# Side-chain substitutions in a minibinder for a nematode SHSP domain

The target, an SHSP domain-containing protein from *Steinernema glaseri*, possibly just one domain of it: MHQVVESTMDAMIDKFVPVDGGSFRLKQALNREQLERLVLKCEMSEKKVTIEMPPETYTPSSKVTDFFDFDKYYSKKEYNRGNLTAVRDGANLQLCVESVGLGSFRWQWTEMDGSE

The starting 66-residue minibinder: SPFDFDLIGFHKGQLEVAKTSEERQAILDAHKDWLEIFKKYQGLSDEEVERRLKELDEIFDYIESQ

A model of the two together, with the target as the first chain:
Amino acid sequence: MHQVVESTMDAMIDKFVPVDGGSFRLKQALNREQLERLVLKCEMSEKKVTIEMPPETYTPSSKVTDFFDFDKYYSKKEYNRGNLTAVRDGANLQLCVESVGLGSFRWQWTEMDGSE
Amino acid sequence: SPFDFDLIGFHKGQLEVAKTSEERQAILDAHKDWLEIFKKYQGLSDEEVERRLKELDEIFDYIESQ
């Protein structure tokens, strides 16, 4: 049932614990509100986590910017070969988002590419 | 079939990459929370919840002993 699946997903996002090096893959589509909550939880955790899921209402012409307002949260954004890299002001990690096929996007928080 | 998600596999994977006992305890607590969610919304039985709790507890104990 749609409502039961949605309630399960909402509760899982509420209790999700980001872990450095961890991965979270979902086959169920997230709606816009669910996606925003999950992405922000990961961003604010400052953990190097990877999440993968399809957004609700994906079409072959969709872009990740159709499902998330990067301008609201990220001061620096860059497209490079279909990947989106975003950095929030004052953040220690960068967010990289890429299409991984079948309507899914991979959101990955990684160390910034710095020369040390 | 209800919501299809490999809960034990997910939390086991997190335990394997966690670096501190505090992180591993938080993962175990999240596993308990997610099992209650599955009981409430997906019809998971009390017996199955207890079995899956014990399974992750054993993995947790093994990792902590290394």
């Amino acid at each position: 049932m749609h409502q039961v699946v949605e309630s399960t997903m909402d509760a899982m996002i509420d209790k999700f614990v980001p872990v450095d090096g961890g991965s979270f893959r979902l086959k169920q589509a997230l709606n816009r509100e669910q996606l925003e909550r999950l992405v922000l939880k990961c961003e604010m955790s400052e953990k190097k986590v990877t999440i993968e899921m399809p957004p609700e209402t994906y079409t072959p012409s969709s872009k990740v910017t159709d499902f998330f307002d990067f301008d609201k949260y990220y001061s620096k954004k860059e497209y490079n070969r279909g990947n989106l890299t975003a950095v929030r002001d004052g953040a220690n990690l960068q967010l990289c988002v890429e299409s991984v096929g079948l309507g899914s996007f991979r959101w990955q928080w990684t160390e910034m590419d710095g020369s040390e | 079939s209800p919501f299809d998600f490999d809960l034990i596999g997910f939390h086991k994977g997190q335990l394997e990459v966690a670096k501190t006992s505090e992180e591993r305890q938080a993962i175990l607590d999240a596993h308990k929370d997610w099992l209650e969610i599955f009981k409430k919304y997906q019809g998971l039985s009390d017996e199955e919840v207890e079995r899956r709790l014990k399974e992750l507890d054993e993995i947790f104990d093994y990792i902590e002993s290394q």

The target site includes a helical stretch from Val4 to Lys15, a loop carrying Phe16, Val17 and Val19, and a strand with Phe24 and Leu26. Lys27 and Lys47 offer positive charges. The binder meets this surface with its N-terminal loop and first two helices.

All structures and binding changes here are computed, not measured. Each variant is compared with the template, the best design so far. Substitutions are always in the binder, and the residues they contact belong to the target.

## Phe3 to Leu, Val17 to Lys

Phe3 rests against the target's Val5, Thr8, Met9, Met12 and Gln28, while binder Val17 touches Gly21. With Leu and Lys in their places, the predicted interaction is greatly weakened. No reliable pose emerges, so it is hard to assign blame.

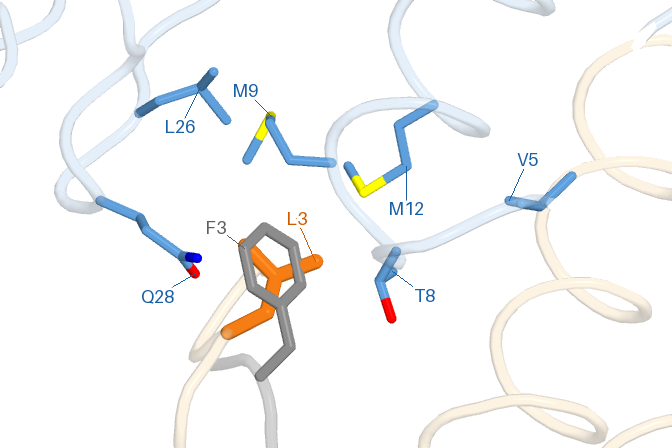
Phe3 to Leu near Val5, Met9 and Met12, with the old side chain gray, the new one orange and target residues blue. Dashes in these pictures mark polar contacts in a single prediction; a bond that most other predictions lack is treated as absent in the text.

## Glu23 to Lys, Ala26 to Val

In helix 2, Glu23 forms a salt bridge with target Lys47, and Ala26 grazes target Val17. This pair is likely a major setback. The binder finds no convincing placement, perhaps because Lys23 turns an attraction into a repulsion.

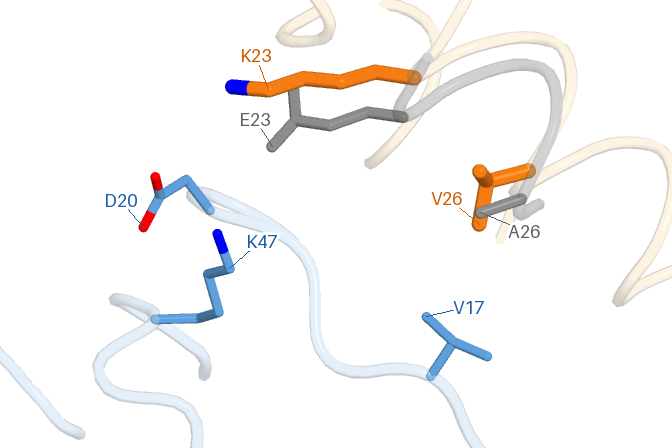
Glu23 to Lys and Ala26 to Val, with target Val17, Asp20 and Lys47.

## Ile8 to Val, Ile27 to Val, Tyr41 to Asn

Ile8 has no steady target contact, Ile27 leans on Val19, and Tyr41 lies against Ser7 and Thr8. Here's my read on the trio: probably a large loss in affinity. The pose is uncertain. All three side chains shrink, which may cost packing within the binder or against the target.

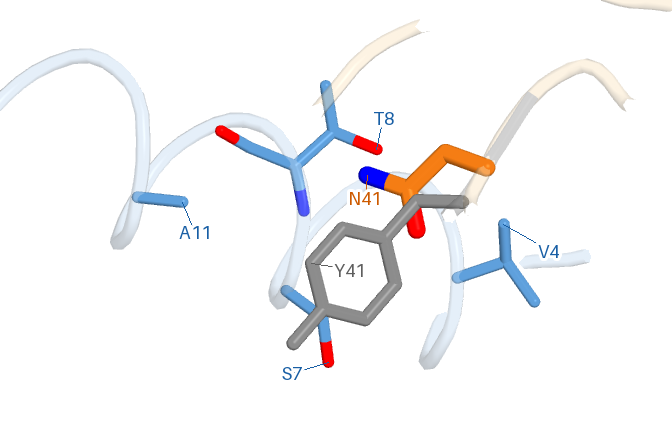
Tyr41 to Asn, overlaid on the template's pose, near target Val4, Ser7 and Thr8.

## Ala30 to Val, Asp33 to Asn

Ala30 touches target Val17, and Asp33 sits against Lys15. If the binder takes on both substitutions, its engagement will likely be badly impaired. There is no dependable pose, but Val may crowd a tight spot, and Asn removes a negative charge beside a lysine.

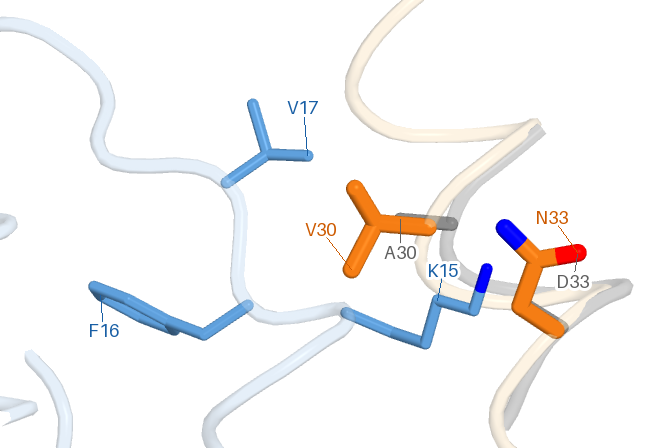
Ala30 to Val and Asp33 to Asn, overlaid on the template's pose, with target Lys15, Phe16 and Val17.

## Phe3 to Leu, Trp34 to Leu, Gln42 to Leu

Phe3 still has its broad footprint. Trp34 hydrogen-bonds to the Met12 backbone and lies against Met12, Lys15, Phe16 and Phe24, while Gln42 hydrogen-bonds to Thr8. In this variant, the predicted interaction is strengthened, and it becomes the template.

Leu3 touches only Thr8, Leu34 nestles against Ala11, Met12 and Lys15, and Leu42 has no steady contact. Binder Ala26 and Ile27 now pack against target Val17, Ala30 meets Lys15, and Asp33 forms a salt bridge with that lysine. Shedding bulk may let helix 2 settle differently, though no single substitution can claim the credit.

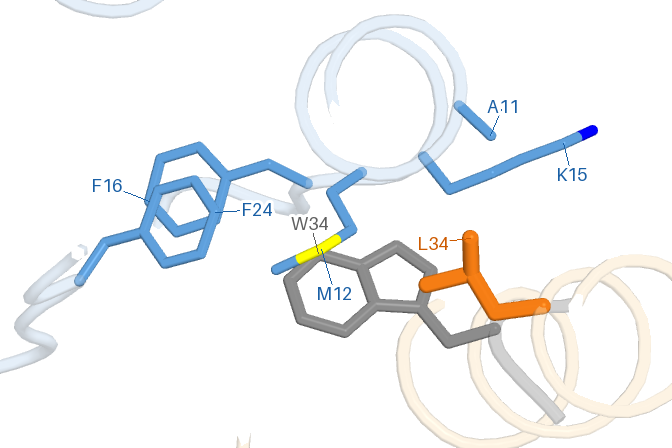
Trp34 to Leu among target Ala11, Met12, Lys15, Phe16 and Phe24.

## Gln14 to Asp, Ala30 to Ser, Asp33 to His

Gln14, in helix 1, hydrogen-bonds to the backbone of target Val17, while Ala30 and Asp33 both meet Lys15. This set is likely a severe setback. No clear pose results. Asp is shorter than Gln and lacks its hydrogen-bond donor, and His gives up the charge that pairs with Lys15, so either could contribute.

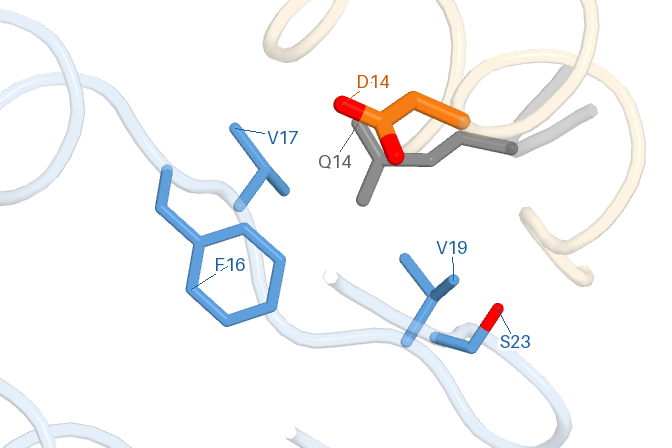
Gln14 to Asp, overlaid on the template's pose, near target Phe16, Val17 and Val19.

## Tyr41 to Asn, Asp57 to Gln

Tyr41 now touches target Val4, and Asp57, in helix 3, has no steady contact. My read: probably a gain in affinity. Both substitutions join the template.

Asn41 keeps Val4 and adds hydrogen bonds to Ser7 and Thr8, whose hydroxyls suit a small amide. Binder Leu3 gains Met9, and Asp4 forms a salt bridge with target Lys27. Gln57 makes no lasting contact, so Asn41 is the likelier cause. Its poor showing in the earlier trio suggests that context matters.

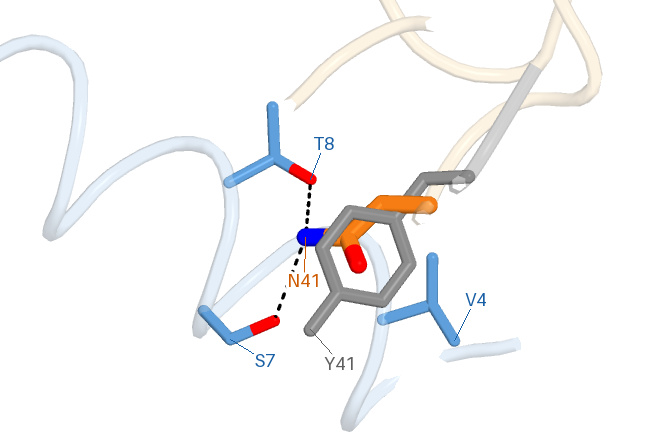
Tyr41 to Asn beside target Val4, Ser7 and Thr8.

## Phe10 to Ile, Gln14 to Arg, Glu23 to Asp

Phe10 packs against Phe16 and Phe24, Gln14 holds its backbone hydrogen bond, and Glu23 meets Val19 and Lys47. With these substitutions, engagement will likely be strongly impaired.

Ile10 keeps only Phe24, and Arg14 lies against both rings but loses the hydrogen bond. Asp23 retains both partners, which points toward the helix 1 substitutions.

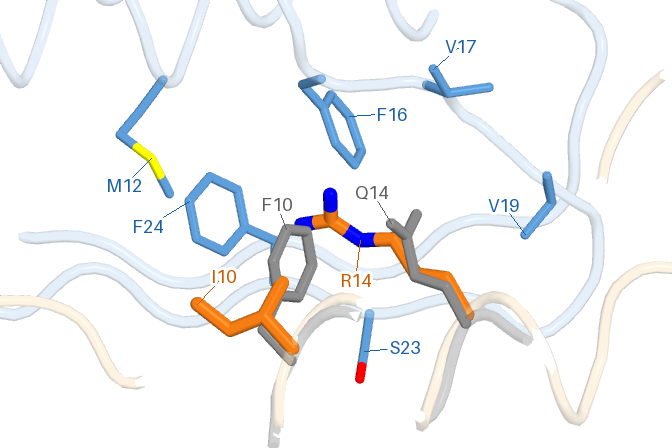
Gln14 to Arg and Phe10 to Ile near target Phe16, Val17 and Phe24.

## Leu34 to Tyr, Asn41 to Leu

Leu34 sits against Ala11, Met12 and Lys15, and Asn41 bonds to Ser7 and Thr8. The modelled interaction is sharply weakened in this variant. No trustworthy pose appears. Leu41 cannot make the amide's hydrogen bonds, and Tyr may fit poorly where leucine has settled.

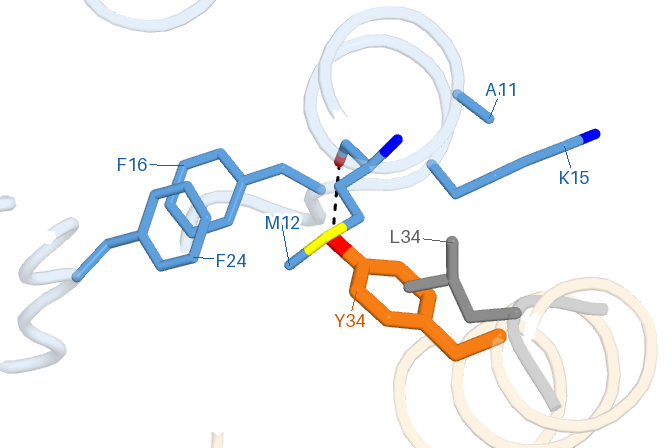
Leu34 to Tyr with target Ala11, Met12, Lys15, Phe16 and Phe24.

## Leu3 to Ala, Ala30 to Arg, Leu34 to Val

Leu3 touches Met9, while Ala30 and Leu34 share Lys15. The combination is likely a big setback. Its placement is unresolved, but it trims two hydrophobic side chains and puts a positive charge near Lys15, both plausible costs.

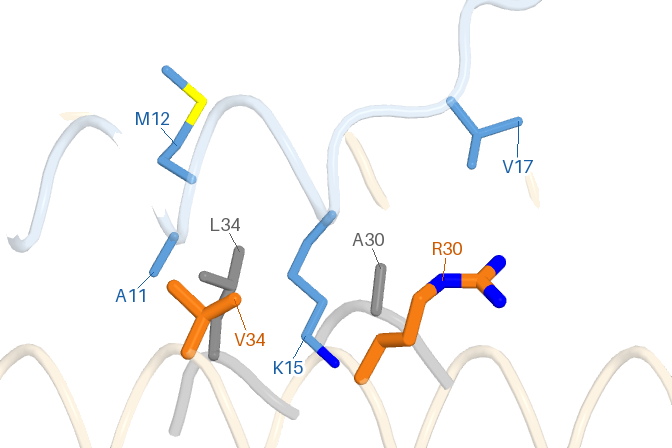
Leu34 to Val and Ala30 to Arg near target Ala11, Met12 and Lys15.

## Glu23 to Tyr, Leu34 to Tyr

Glu23 pairs with Lys47, and Leu34 lies on the target helix. I read this as a probable steep loss in affinity. Again there is no credible pose. Both Tyr34 variants fare badly, though this one also removes a charged partner for Lys47.

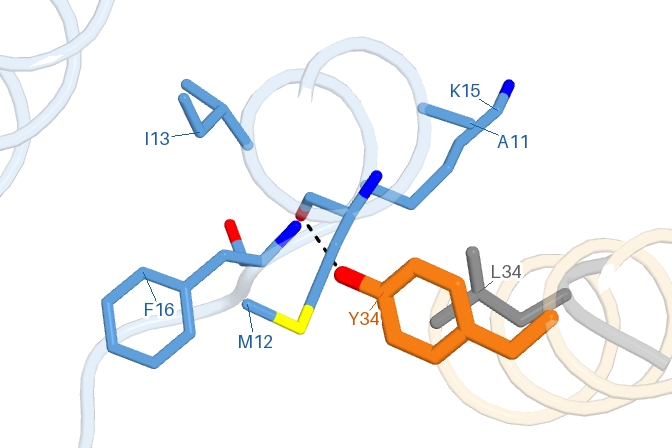
Leu34 to Tyr with target Ala11, Met12, Ile13, Lys15 and Phe16.

## Ala26 to Gly, Ala30 to Tyr

These alanines touch target Val17 and Lys15, respectively. If the binder takes on Gly and Tyr, its engagement will likely suffer greatly. No firm pose is found. Glycine tends to destabilize helices, and tyrosine may be too large for the gap.

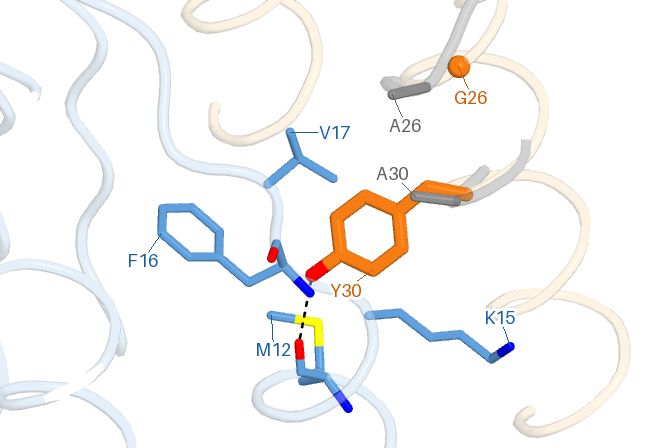
Ala30 to Tyr and Ala26 to Gly near target Lys15, Phe16 and Val17.

## Ala26 to Arg, Ile27 to Val

Both original residues pack against target Val17. In this variant, the predicted interaction is weakened. Both replacements keep that contact, but the distant Leu3 contact with Met9 and Asp4 bridge to Lys27 disappear. The local contacts don't explain why.

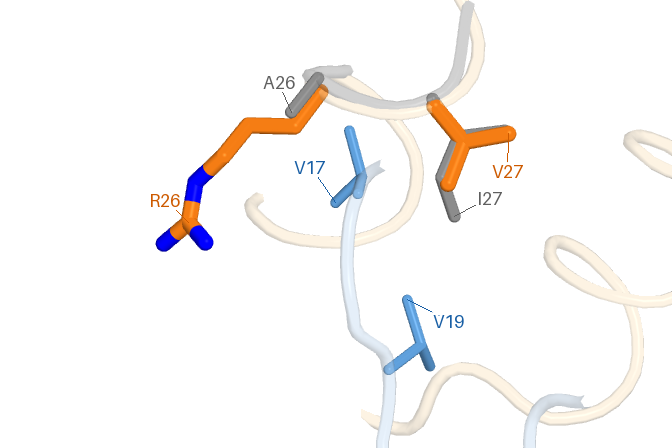
Ile27 to Val and Ala26 to Arg beside target Val17 and Val19.

## Phe10 to Val, Asn41 to Val

Phe10 meets two target phenylalanines, and Asn41 bonds to Ser7 and Thr8. Swapping both for Val is likely a setback.

Val10 touches Met12 and Phe24 but misses Phe16, and Val41 merely brushes Glu6 and Thr8. Valine seems too short for the first role and too nonpolar for the second.

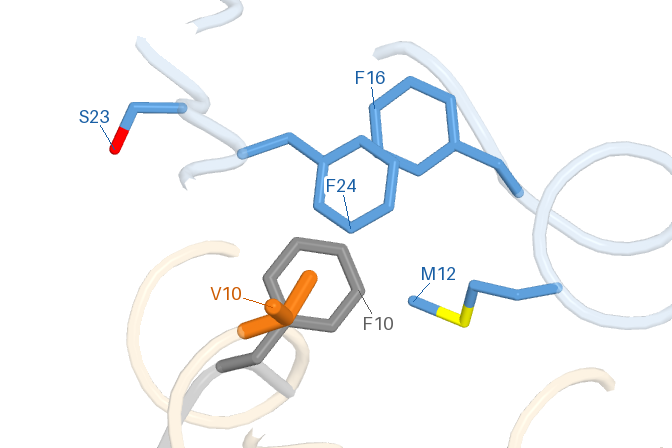
Phe10 to Val among target Met12, Phe16, Ser23 and Phe24.

## Glu23 to Met, Leu34 to Ile

Glu23 meets Val19 and Lys47, while Leu34 touches Ala11, Met12 and Lys15. My read here: probably a large drop in affinity.

Met23 keeps Val19 but loses the salt bridge. Ile34 loses Ala11, and binder Ala30 leaves Lys15. The missing charge, or isoleucine's branching close to the backbone, may unseat helix 2.

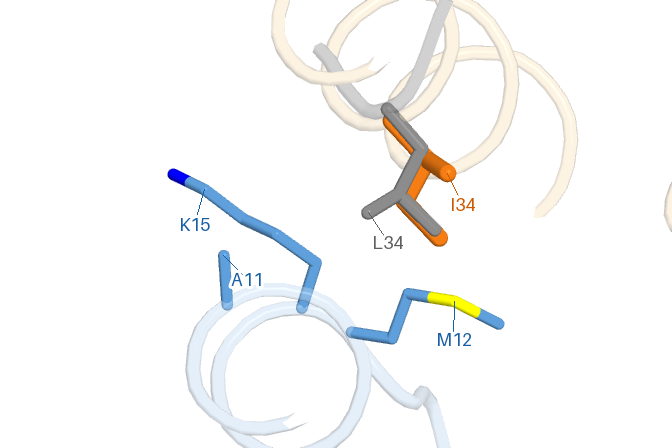
Leu34 to Ile against target Ala11, Met12 and Lys15.

## Leu3 to Gln, Val17 to Asn, Asn41 to Glu

Leu3 touches Met9, binder Val17 touches Gly21, and Asn41 bonds to Ser7 and Thr8. With these substitutions, engagement will likely be heavily impaired.

Asn17 keeps Gly21, but Gln3 has no steady contact and Glu41 only skims Glu6 and Thr8. Lost packing, lost hydrogen bonds and repulsion from target Glu6 could all contribute.

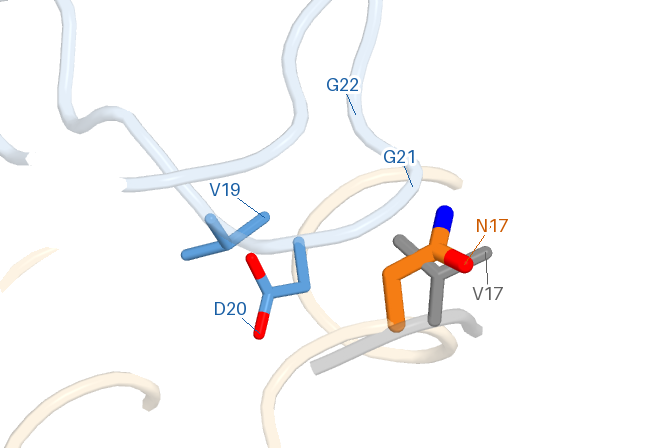
Binder Val17 to Asn beside target Val19, Asp20, Gly21 and Gly22.

## The resulting design

The best design overall: SPLDFDLIGFHKGQLEVAKTSEERQAILDAHKDLLEIFKKNLGLSDEEVERRLKELQEIFDYIESQ

It carries Phe3 to Leu, Trp34 to Leu, Tyr41 to Asn, Gln42 to Leu and Asp57 to Gln. Its modelled interface is confident, and it is predicted to bind far better than the start.

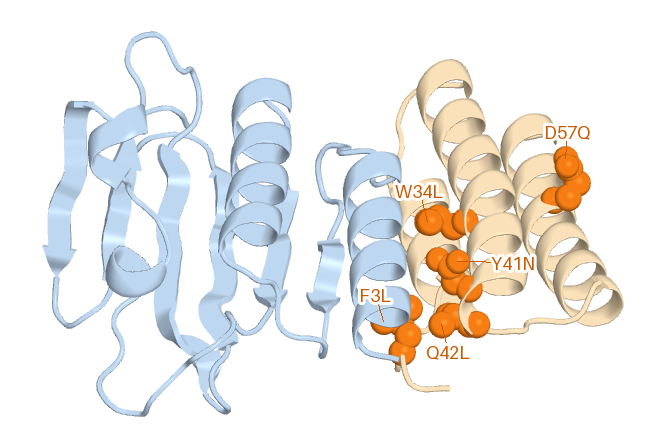
The final complex, target pale blue and binder pale orange, with side chains that differ from the start as orange spheres.

## What this target wants

The predictions favor hydrophobic side chains of particular shapes: binder Leu3 on Met9, Phe5 on Met12, Phe24 and Leu26, Phe10 on Phe16 and Phe24, and Leu34 on Ala11, Met12 and Lys15. Small alanines suit binder positions 26 and 30.

Around this core, they favor amides at binder position 14, for the target's Val17 backbone, and 41, for Ser7 and Thr8. Acidic residues at binder positions 4, 23 and 33 pair with target Lys27, Lys47 and Lys15.

They disfavor removing the charges at 23 and 33, shrinking Phe10, enlarging Ala30, replacing Leu34 with Tyr, Val or Ile, and making position 41 aliphatic or acidic. Every substitution came with others, so these preferences remain inferences.